Designing a minibinder against a Bradyrhizobium DUF6894 protein

An isoleucine, where a target strand runs into a loop, was the landmark of this site. Beside that strand lay a helix carrying both leucines and charged residues. The target was a DUF6894 domain-containing protein from an unclassified Bradyrhizobium, possibly just one domain of it. All structures and binding effects here were computed, not measured.

Target sequence: MPQYRFDLIGELAARDITGHECMNDTEARRDGDLLAHRLVSEKPSLLSDRNFIIVRNDKGDEIYRAPLALH

Starting binder, 92 residues: MKLVLGKKPKNSERVPYLILNKKKGSFALFAFIYDKDEKKYYVEIFHKGKDKIYEVSKEKLEKLKKRVFEIGEEIRKNPKLEVNFYEIEKEN

A model of the two together, with the target as the first chain:
Amino acid sequence: MPQYRFDLIGELAARDITGHECMNDTEARRDGDLLAHRLVSEKPSLLSDRNFIIVRNDKGDEIYRAPLALH
Amino acid sequence: MKLVLGKKPKNSERVPYLILNKKKGSFALFAFIYDKDEKKYYVEIFHKGKDKIYEVSKEKLEKLKKRVFEIGEEIRKNPKLEVNFYEIEKEN
Repeated sequence: MPQYRFDLIGELAARDITGHECMNDTEARRDGDLLAHRLVSEKPSLLSDRNFIIVRNDKGDEIYRAPLALH
Repeated sequence: MKLVLGKKPKNSERVPYLILNKKKGSFALFAFIYDKDEKKYYVEIFHKGKDKIYEVSKEKLEKLKKRVFEIGEEIRKNPKLEVNFYEIEKEN
């Protein structure tokens, strides 16, 4: 299955050093949204229009940005 | 490792990492910090709602980096792996 990375950018940056397999870009986008929600839930100070989870494929291409804003 | 309260290094190099366990729906944030003014090293850890910063030696910081990357590889190979990052804080 393809590998994806989920990097945090914005007011707090963090590089995803784990990487996870997803069936396709559609699943990876959904997982990016889920991660953004979990981050805000556990660390509310991350809630901001400036913060995103960047979903990248194994070529390093950004395919999606999940905002850490309210959904 | 020595816990330090209220530490906010202003002139520092900061290398932040995210460890994600997609299967468990959990994450940890690690930042490896060098304070250029005081010439001291820190590791900041956010896990399970706790945000702690520790002063560490350079040697300890490099060991923690290696361990954090090893954990990332272990999770990638076994997404069902459960990791208690709180115990990493206590390993030394």

The binder's first strand paired with the backbone of target Arg15 and Ile17. Its second and third strands faced the target helix, and its own helix covered target Ile17 and Thr18. Each round made replacements in the template, meaning the best binder so far, and was compared with it.

Round 1. I19V + K22E. Binder Ile19, in the first strand, touched target Ile17, while Lys22, in the following loop, contacted target His20 and Glu21 and formed salt bridges with Glu27 and Asp31. Predicted binding was essentially unchanged, so the template stayed. Val19 still reached Ile17, and Glu22 sat near the like-charged Asp31, suggesting that the salt bridges contributed little.

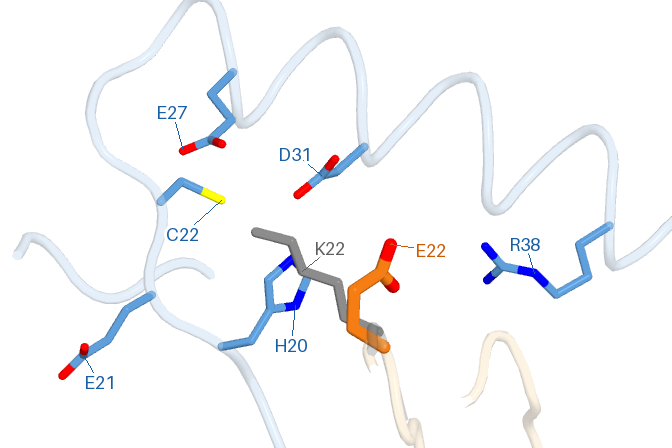
K22E near target His20, Glu27 and Asp31, with the old side chain gray, the new one orange and target residues blue. In every panel, a dashed line is a polar contact in that particular model; the description keeps to bonds found in a majority of the models.

Round 2. Y17P. Binder Tyr17, in the first strand, lay against target Arg15 and Ile17. Predicted affinity rose, and this became the template. Pro17 kept only the Ile17 contact, while binder Val15 and Leu18 picked up target Ala14. Proline restricts the backbone and may have settled the strand, though other contacts were lost and the cause was uncertain.

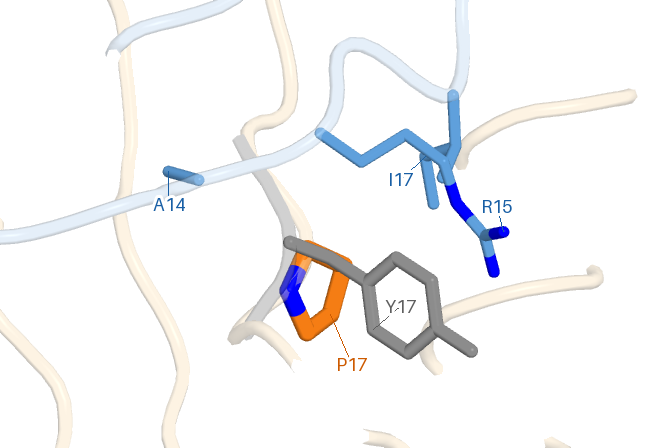
Y17P beside target Ala14, Arg15 and Ile17.

Round 3. F27L + F69Y. Phe27, in the binder's second strand, rested on target Leu39 and Glu42; Phe69, in the binder's helix, touched target Ile17. The design ranked far worse and was dropped. Leu27 reached Leu35 and Leu39 but lost Glu42, and Tyr69 kept Ile17. Losing the broad ring at position 27 was one plausible cause.

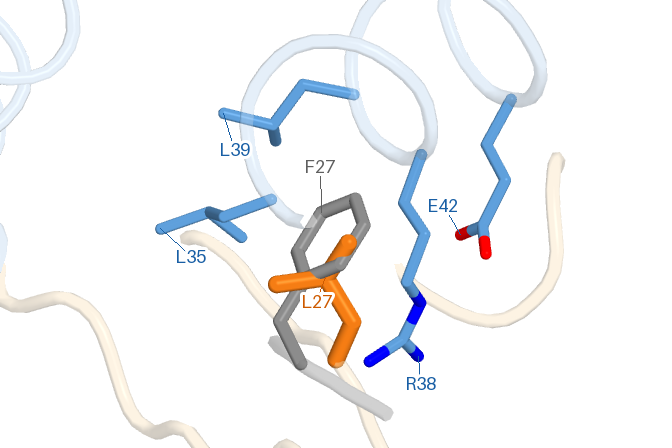
F27L with target Leu35, Arg38, Leu39 and Glu42.

Round 4. F27H + F46Y. Along with Phe27, this changed the binder's third-strand Phe46, which lay on target Glu42 and Lys43. Computed binding went down sharply, and neither was kept. His27 touched Leu35 and hydrogen-bonded to Glu42 but left Leu39, while Tyr46 held only Lys43. The new hydrogen bond perhaps could not repay the lost nonpolar packing.

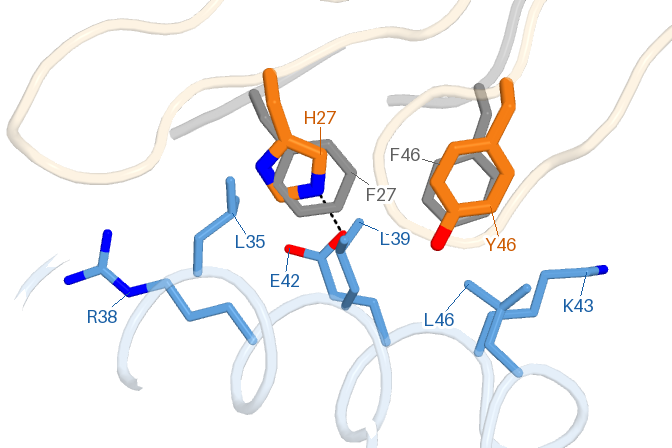
F27H + F46Y against target Leu35, Leu39, Glu42 and Lys43.

Round 5. F27L. This time the binder's ring over target Leu39 and Glu42 was replaced alone. Predicted binding was reduced, and Phe27 stayed. Leu27 touched Arg38 and Leu39 but again missed Glu42, so leucine probably covered this helix less well. The steeper fall in round 3 suggested an added cost from F69Y, which the contacts did not explain.

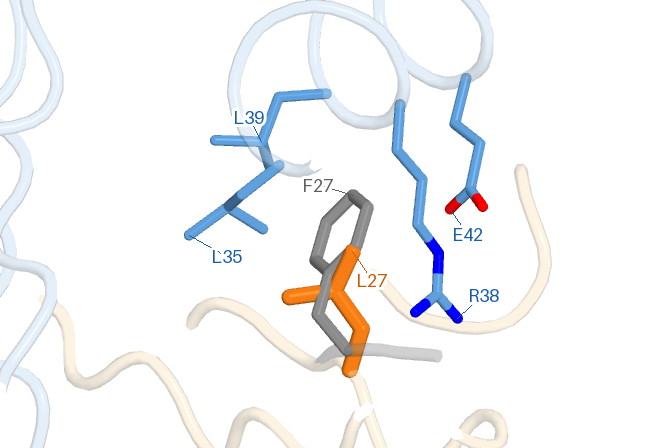
F27L facing target Arg38, Leu39 and Glu42.

Round 6. L18E. Binder Leu18, in the first strand, touched target Ala14 and made backbone hydrogen bonds with Arg15 and Ile17. Predicted affinity fell steeply, and the replacement was discarded. No reliable bound arrangement emerged. A carboxylate would likely be costly to bury here, near target Leu35 and the acidic Asp16.

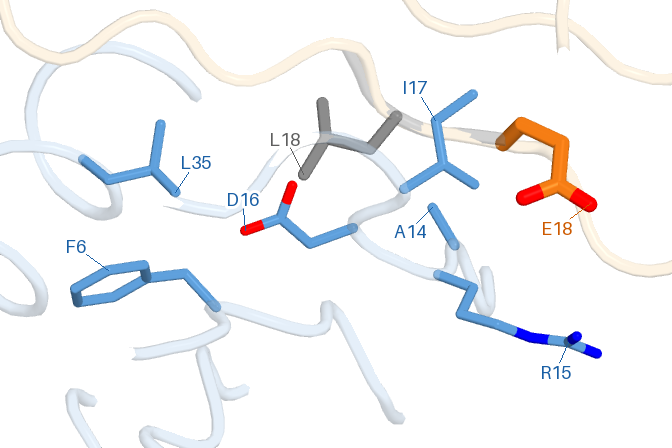
L18E near target Phe6, Ala14, Asp16 and Leu35.

Round 7. L18H + I19V + F27M. Binder Leu18 paired with the target strand, Ile19 touched target Ile17 and Thr18, and Phe27 covered target Leu39 and Glu42. The combination ranked far worse and was set aside. Again the binder could not be placed with confidence. A polar ring at position 18 was a suspect, but so was the loss of Phe27.

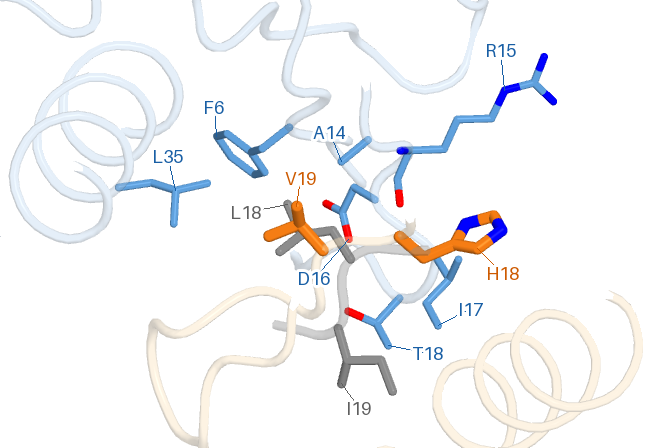
L18H + I19V beside target Arg15, Asp16, Ile17 and Thr18.

Round 8. P16E + P17V + F46W. In the binder's first strand, Pro16 bonded through its backbone to target Arg15 and Pro17 touched target Ile17; Phe46 lay on target Glu42 and Lys43. This set was predicted to weaken binding and was not kept. Those contacts survived, and Glu16 added target Leu12 and Ala14, but binder Val15 and Leu18 lost Ala14. No single cause stood out.

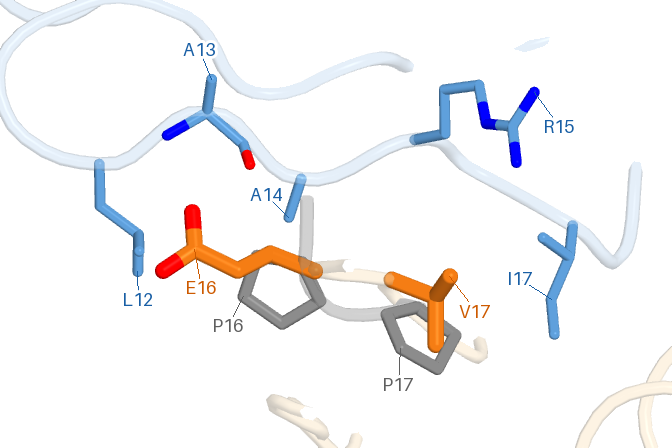
P16E + P17V with target Leu12, Ala14, Arg15 and Ile17.

Round 9. L18I + L29Y. Binder Leu18 paired with target Arg15 and Ile17, while second-strand Leu29 only grazed target Leu12 and Ala14. Computed binding went down a long way, leaving the template in place. Tyr29 packed against Leu12 and Ala14, but the binder shifted: Ile18 lost its backbone bonds, and Pro17 took over the Arg15 bond from Pro16. Either isoleucine's branching or tyrosine's bulk may have displaced the strand.

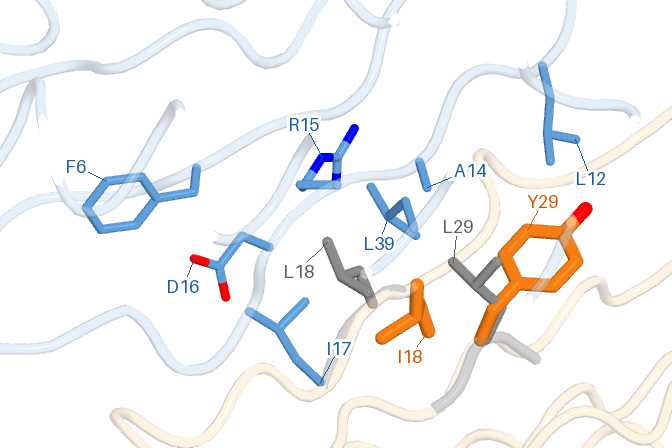
L18I + L29Y near target Leu12, Ala14, Arg15 and Ile17.

Round 10. P16R + I19V. Binder Pro16 offered just its backbone bond to target Arg15, and Ile19 touched target Ile17 and Thr18. Predicted binding was improved, and both were carried forward. Arg16 kept the bond and lay against target Leu12 and Ala14, while Val19 retained Ile17. Arginine's long aliphatic stem may have helped, but Glu16 had reached the same residues in round 8, and neither replacement was tested alone.

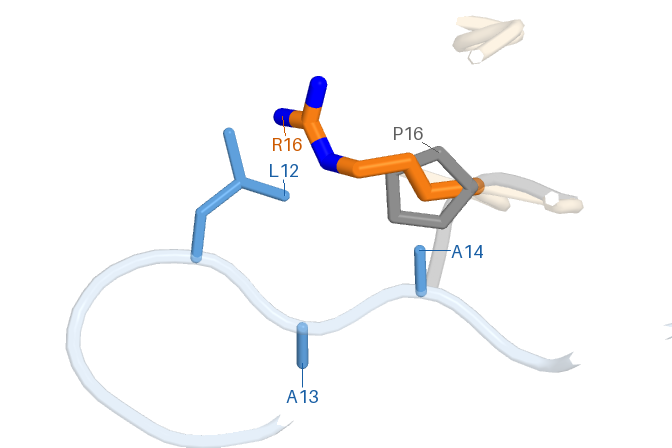
P16R alongside target Leu12, Ala13 and Ala14.

Round 11. P17Y + L20N + G72A. Binder Pro17 touched target Ile17, and first-strand Leu20 contacted target Phe6 and Leu35, with a backbone bond to Thr18. Gly72, in the binder's helix, scarcely reached target Ile17 and Thr18. The design ranked better and became the template. Tyr17 regained Arg15, Asn20 kept Thr18 and Leu35, and Ala72 packed on Ile17 and Thr18. Alanine plausibly filled a gap and steadied the helix, though the credit could not be divided.

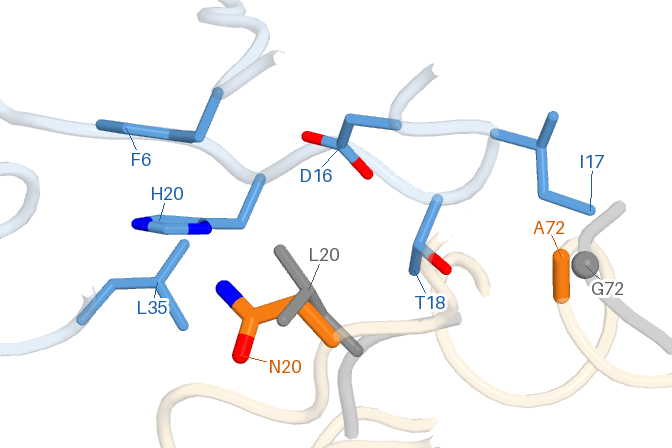
L20N + G72A with target Phe6, Ile17, Thr18 and Leu35.

Round 12. L18F + F46W + I75V. Binder Leu18 paired with the target strand and now touched its Asp16, Phe46 covered target Glu42 and Lys43, and helix residue Ile75 met target Thr18. Predicted affinity fell heavily, so all three were dropped. Each kept its contacts, and Phe18 added target Leu35 and Leu39. However, binder Asn20 lost Leu35 and Ala72 lost Thr18, so the larger rings may have crowded the interface.

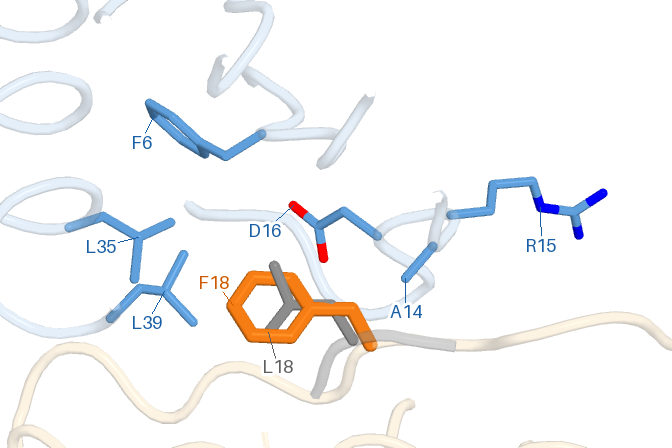
L18F among target Phe6, Asp16, Leu35 and Leu39.

Round 13. Y17W. Binder Tyr17 again lay over target Arg15 and Ile17. Computed binding barely moved, and tyrosine stayed. Trp17 touched only Ile17, suggesting that the Arg15 side-chain contact was dispensable.

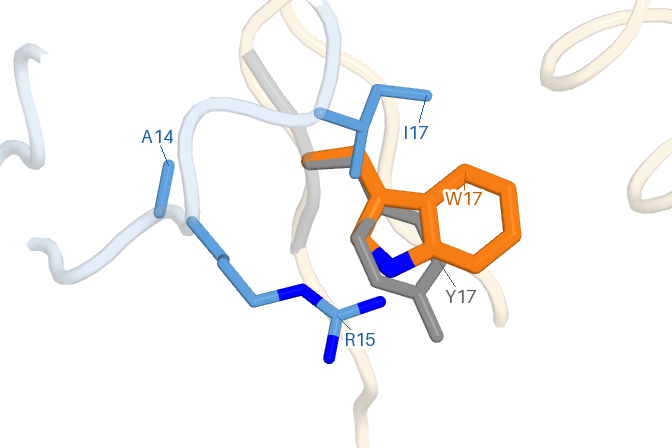
Y17W next to target Arg15 and Ile17.

Round 14. V19I + K48M + F69E. Binder Val19 and Phe69 both touched target Ile17, and loop residue Lys48 brushed target Glu42. The design ranked about level, and the template stood. Ile19 held Ile17, Met48 remained marginal, and Glu69 hardly reached the target. Phe69 therefore looked nonessential, unless the other replacements compensated.

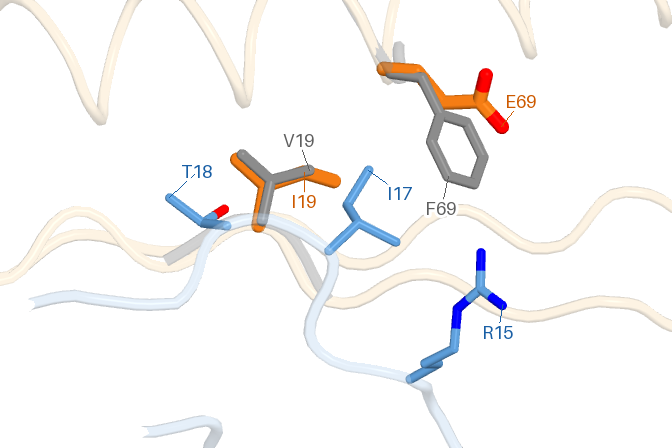
V19I + F69E around target Arg15, Ile17 and Thr18.

Round 15. A72Y. Binder Ala72 sat against target Ile17 and Thr18. The replacement was predicted to weaken binding greatly and was rejected. Tyr72 touched the same pair, but binder Arg76 lost its hydrogen bond to the Ile17 backbone and Leu18 lost target Asp16. A space that suited a methyl group was probably too tight for a ring.

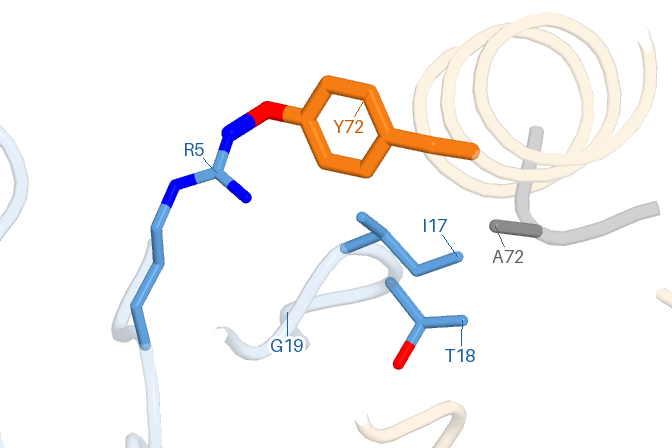
A72Y with target Arg5, Ile17, Thr18 and Gly19.

Round 16. G25E + F27Y. In the binder's second strand, Gly25 just skimmed target Arg38, and Phe27 now covered Arg38, Leu39 and Glu42. Predicted binding was about the same, and neither was adopted. Glu25 packed against Arg38, while Tyr27 touched Leu35, Leu39 and Glu42, hydrogen-bonding to the last. Unlike histidine, tyrosine kept Leu39 covered, which may explain why it was tolerated.

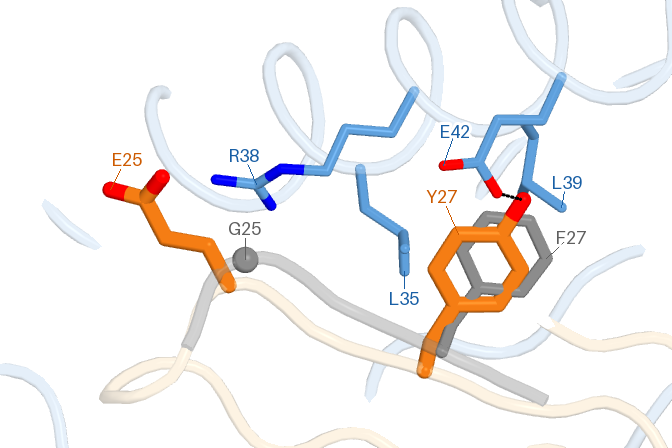
G25E + F27Y facing target Leu35, Arg38, Leu39 and Glu42.

Round 17. Y17F + V19G + R76K. Binder Tyr17 touched target Arg15 and Ile17, Val19 touched Ile17, and helix residue Arg76 hydrogen-bonded to the backbone of target Ile17 and Thr18. Computed binding went down markedly, and the set was discarded. Phe17 kept its contacts, but Gly19 made almost none and Lys76 lost both bonds. Glycine likely loosened the strand, and lysine lacks arginine's spread of hydrogen-bond donors; either could have mattered.

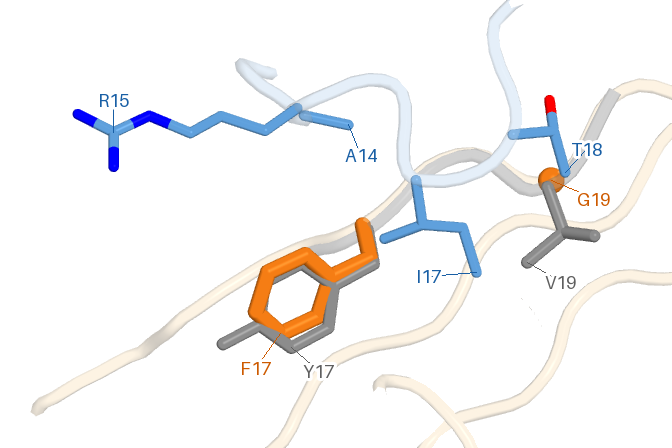
Y17F + V19G near target Arg15, Ile17 and Thr18.

Round 18. D51A. Asp51, in the binder's fourth strand, formed a salt bridge with target Lys43. Predicted affinity held steady, and the template was retained. Ala51 made no consistent target contact, so the bridge was apparently worth little, as is common for ion pairs in water.

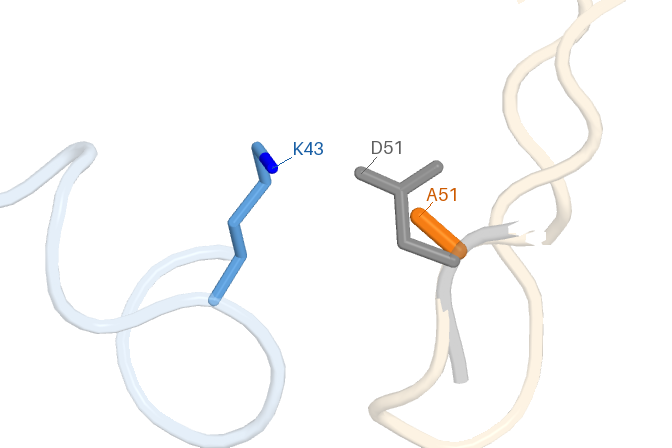
D51A opposite target Lys43.

Round 19. Y17F. Here binder Tyr17, over target Arg15 and Ile17, lost its hydroxyl with nothing else changed. The design ranked much the same, and tyrosine remained. Phe17 preserved both contacts, which pointed to V19G, R76K or both as the cause of the loss in round 17.

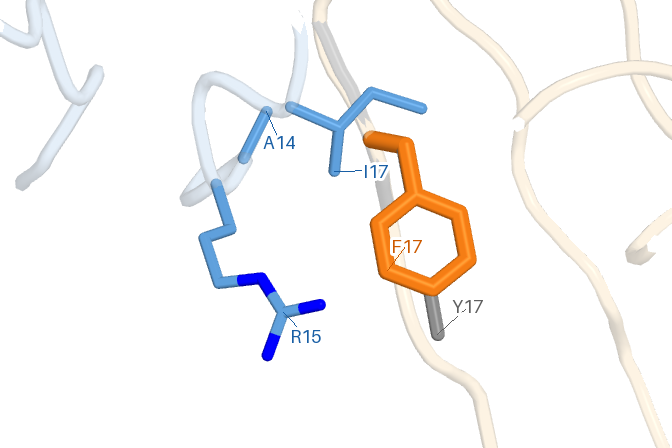
Y17F against target Ala14, Arg15 and Ile17.

The best design was the template from round 11, carrying P16R + I19V + L20N + G72A, with position 17 back at its original tyrosine. It ranked far better than the start, and its interface was predicted with confidence.

Final binder: MKLVLGKKPKNSERVRYLVNNKKKGSFALFAFIYDKDEKKYYVEIFHKGKDKIYEVSKEKLEKLKKRVFEIAEEIRKNPKLEVNFYEIEKEN

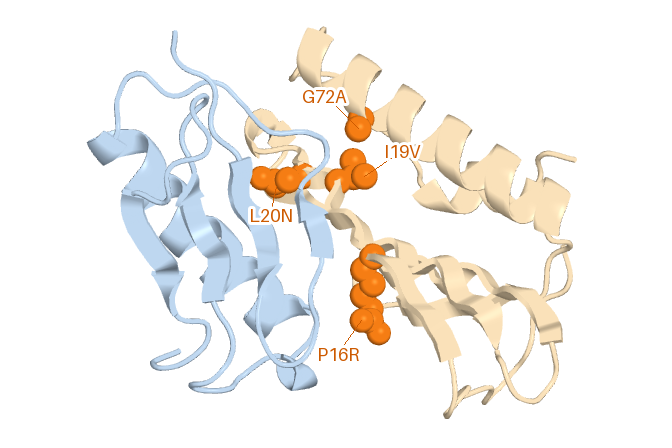
The final complex, with the target pale blue, the binder pale orange and side chains that differ from the start as orange spheres.

For this target, the predictions favored a binder strand paired with the backbone of target Arg15, Ile17 and Thr18, with leucine at binder position 18. Glutamate there was very costly, and every combination carrying histidine, isoleucine or phenylalanine there also fared badly. Binder position 19 accepted valine or isoleucine against target Ile17, and position 17 took any of the aromatics tried, or proline in the earlier templates. Binder Arg16 and Asn20 belonged to improved designs, though neither was isolated.

Over target Leu39 and Glu42, the models preferred phenylalanine at binder position 27, with tyrosine tolerated alongside G25E. Phe46 was the safest choice beside target Glu42 and Lys43. In the binder's helix, they favored a small residue at position 72 and keeping Arg76 to bond with the target backbone. The salt bridges from binder Lys22 and Asp51 seemed to matter little. The predictions argued against charge at binder position 18, bulk at 72, smaller side chains at 27 and, less certainly, glycine at 19.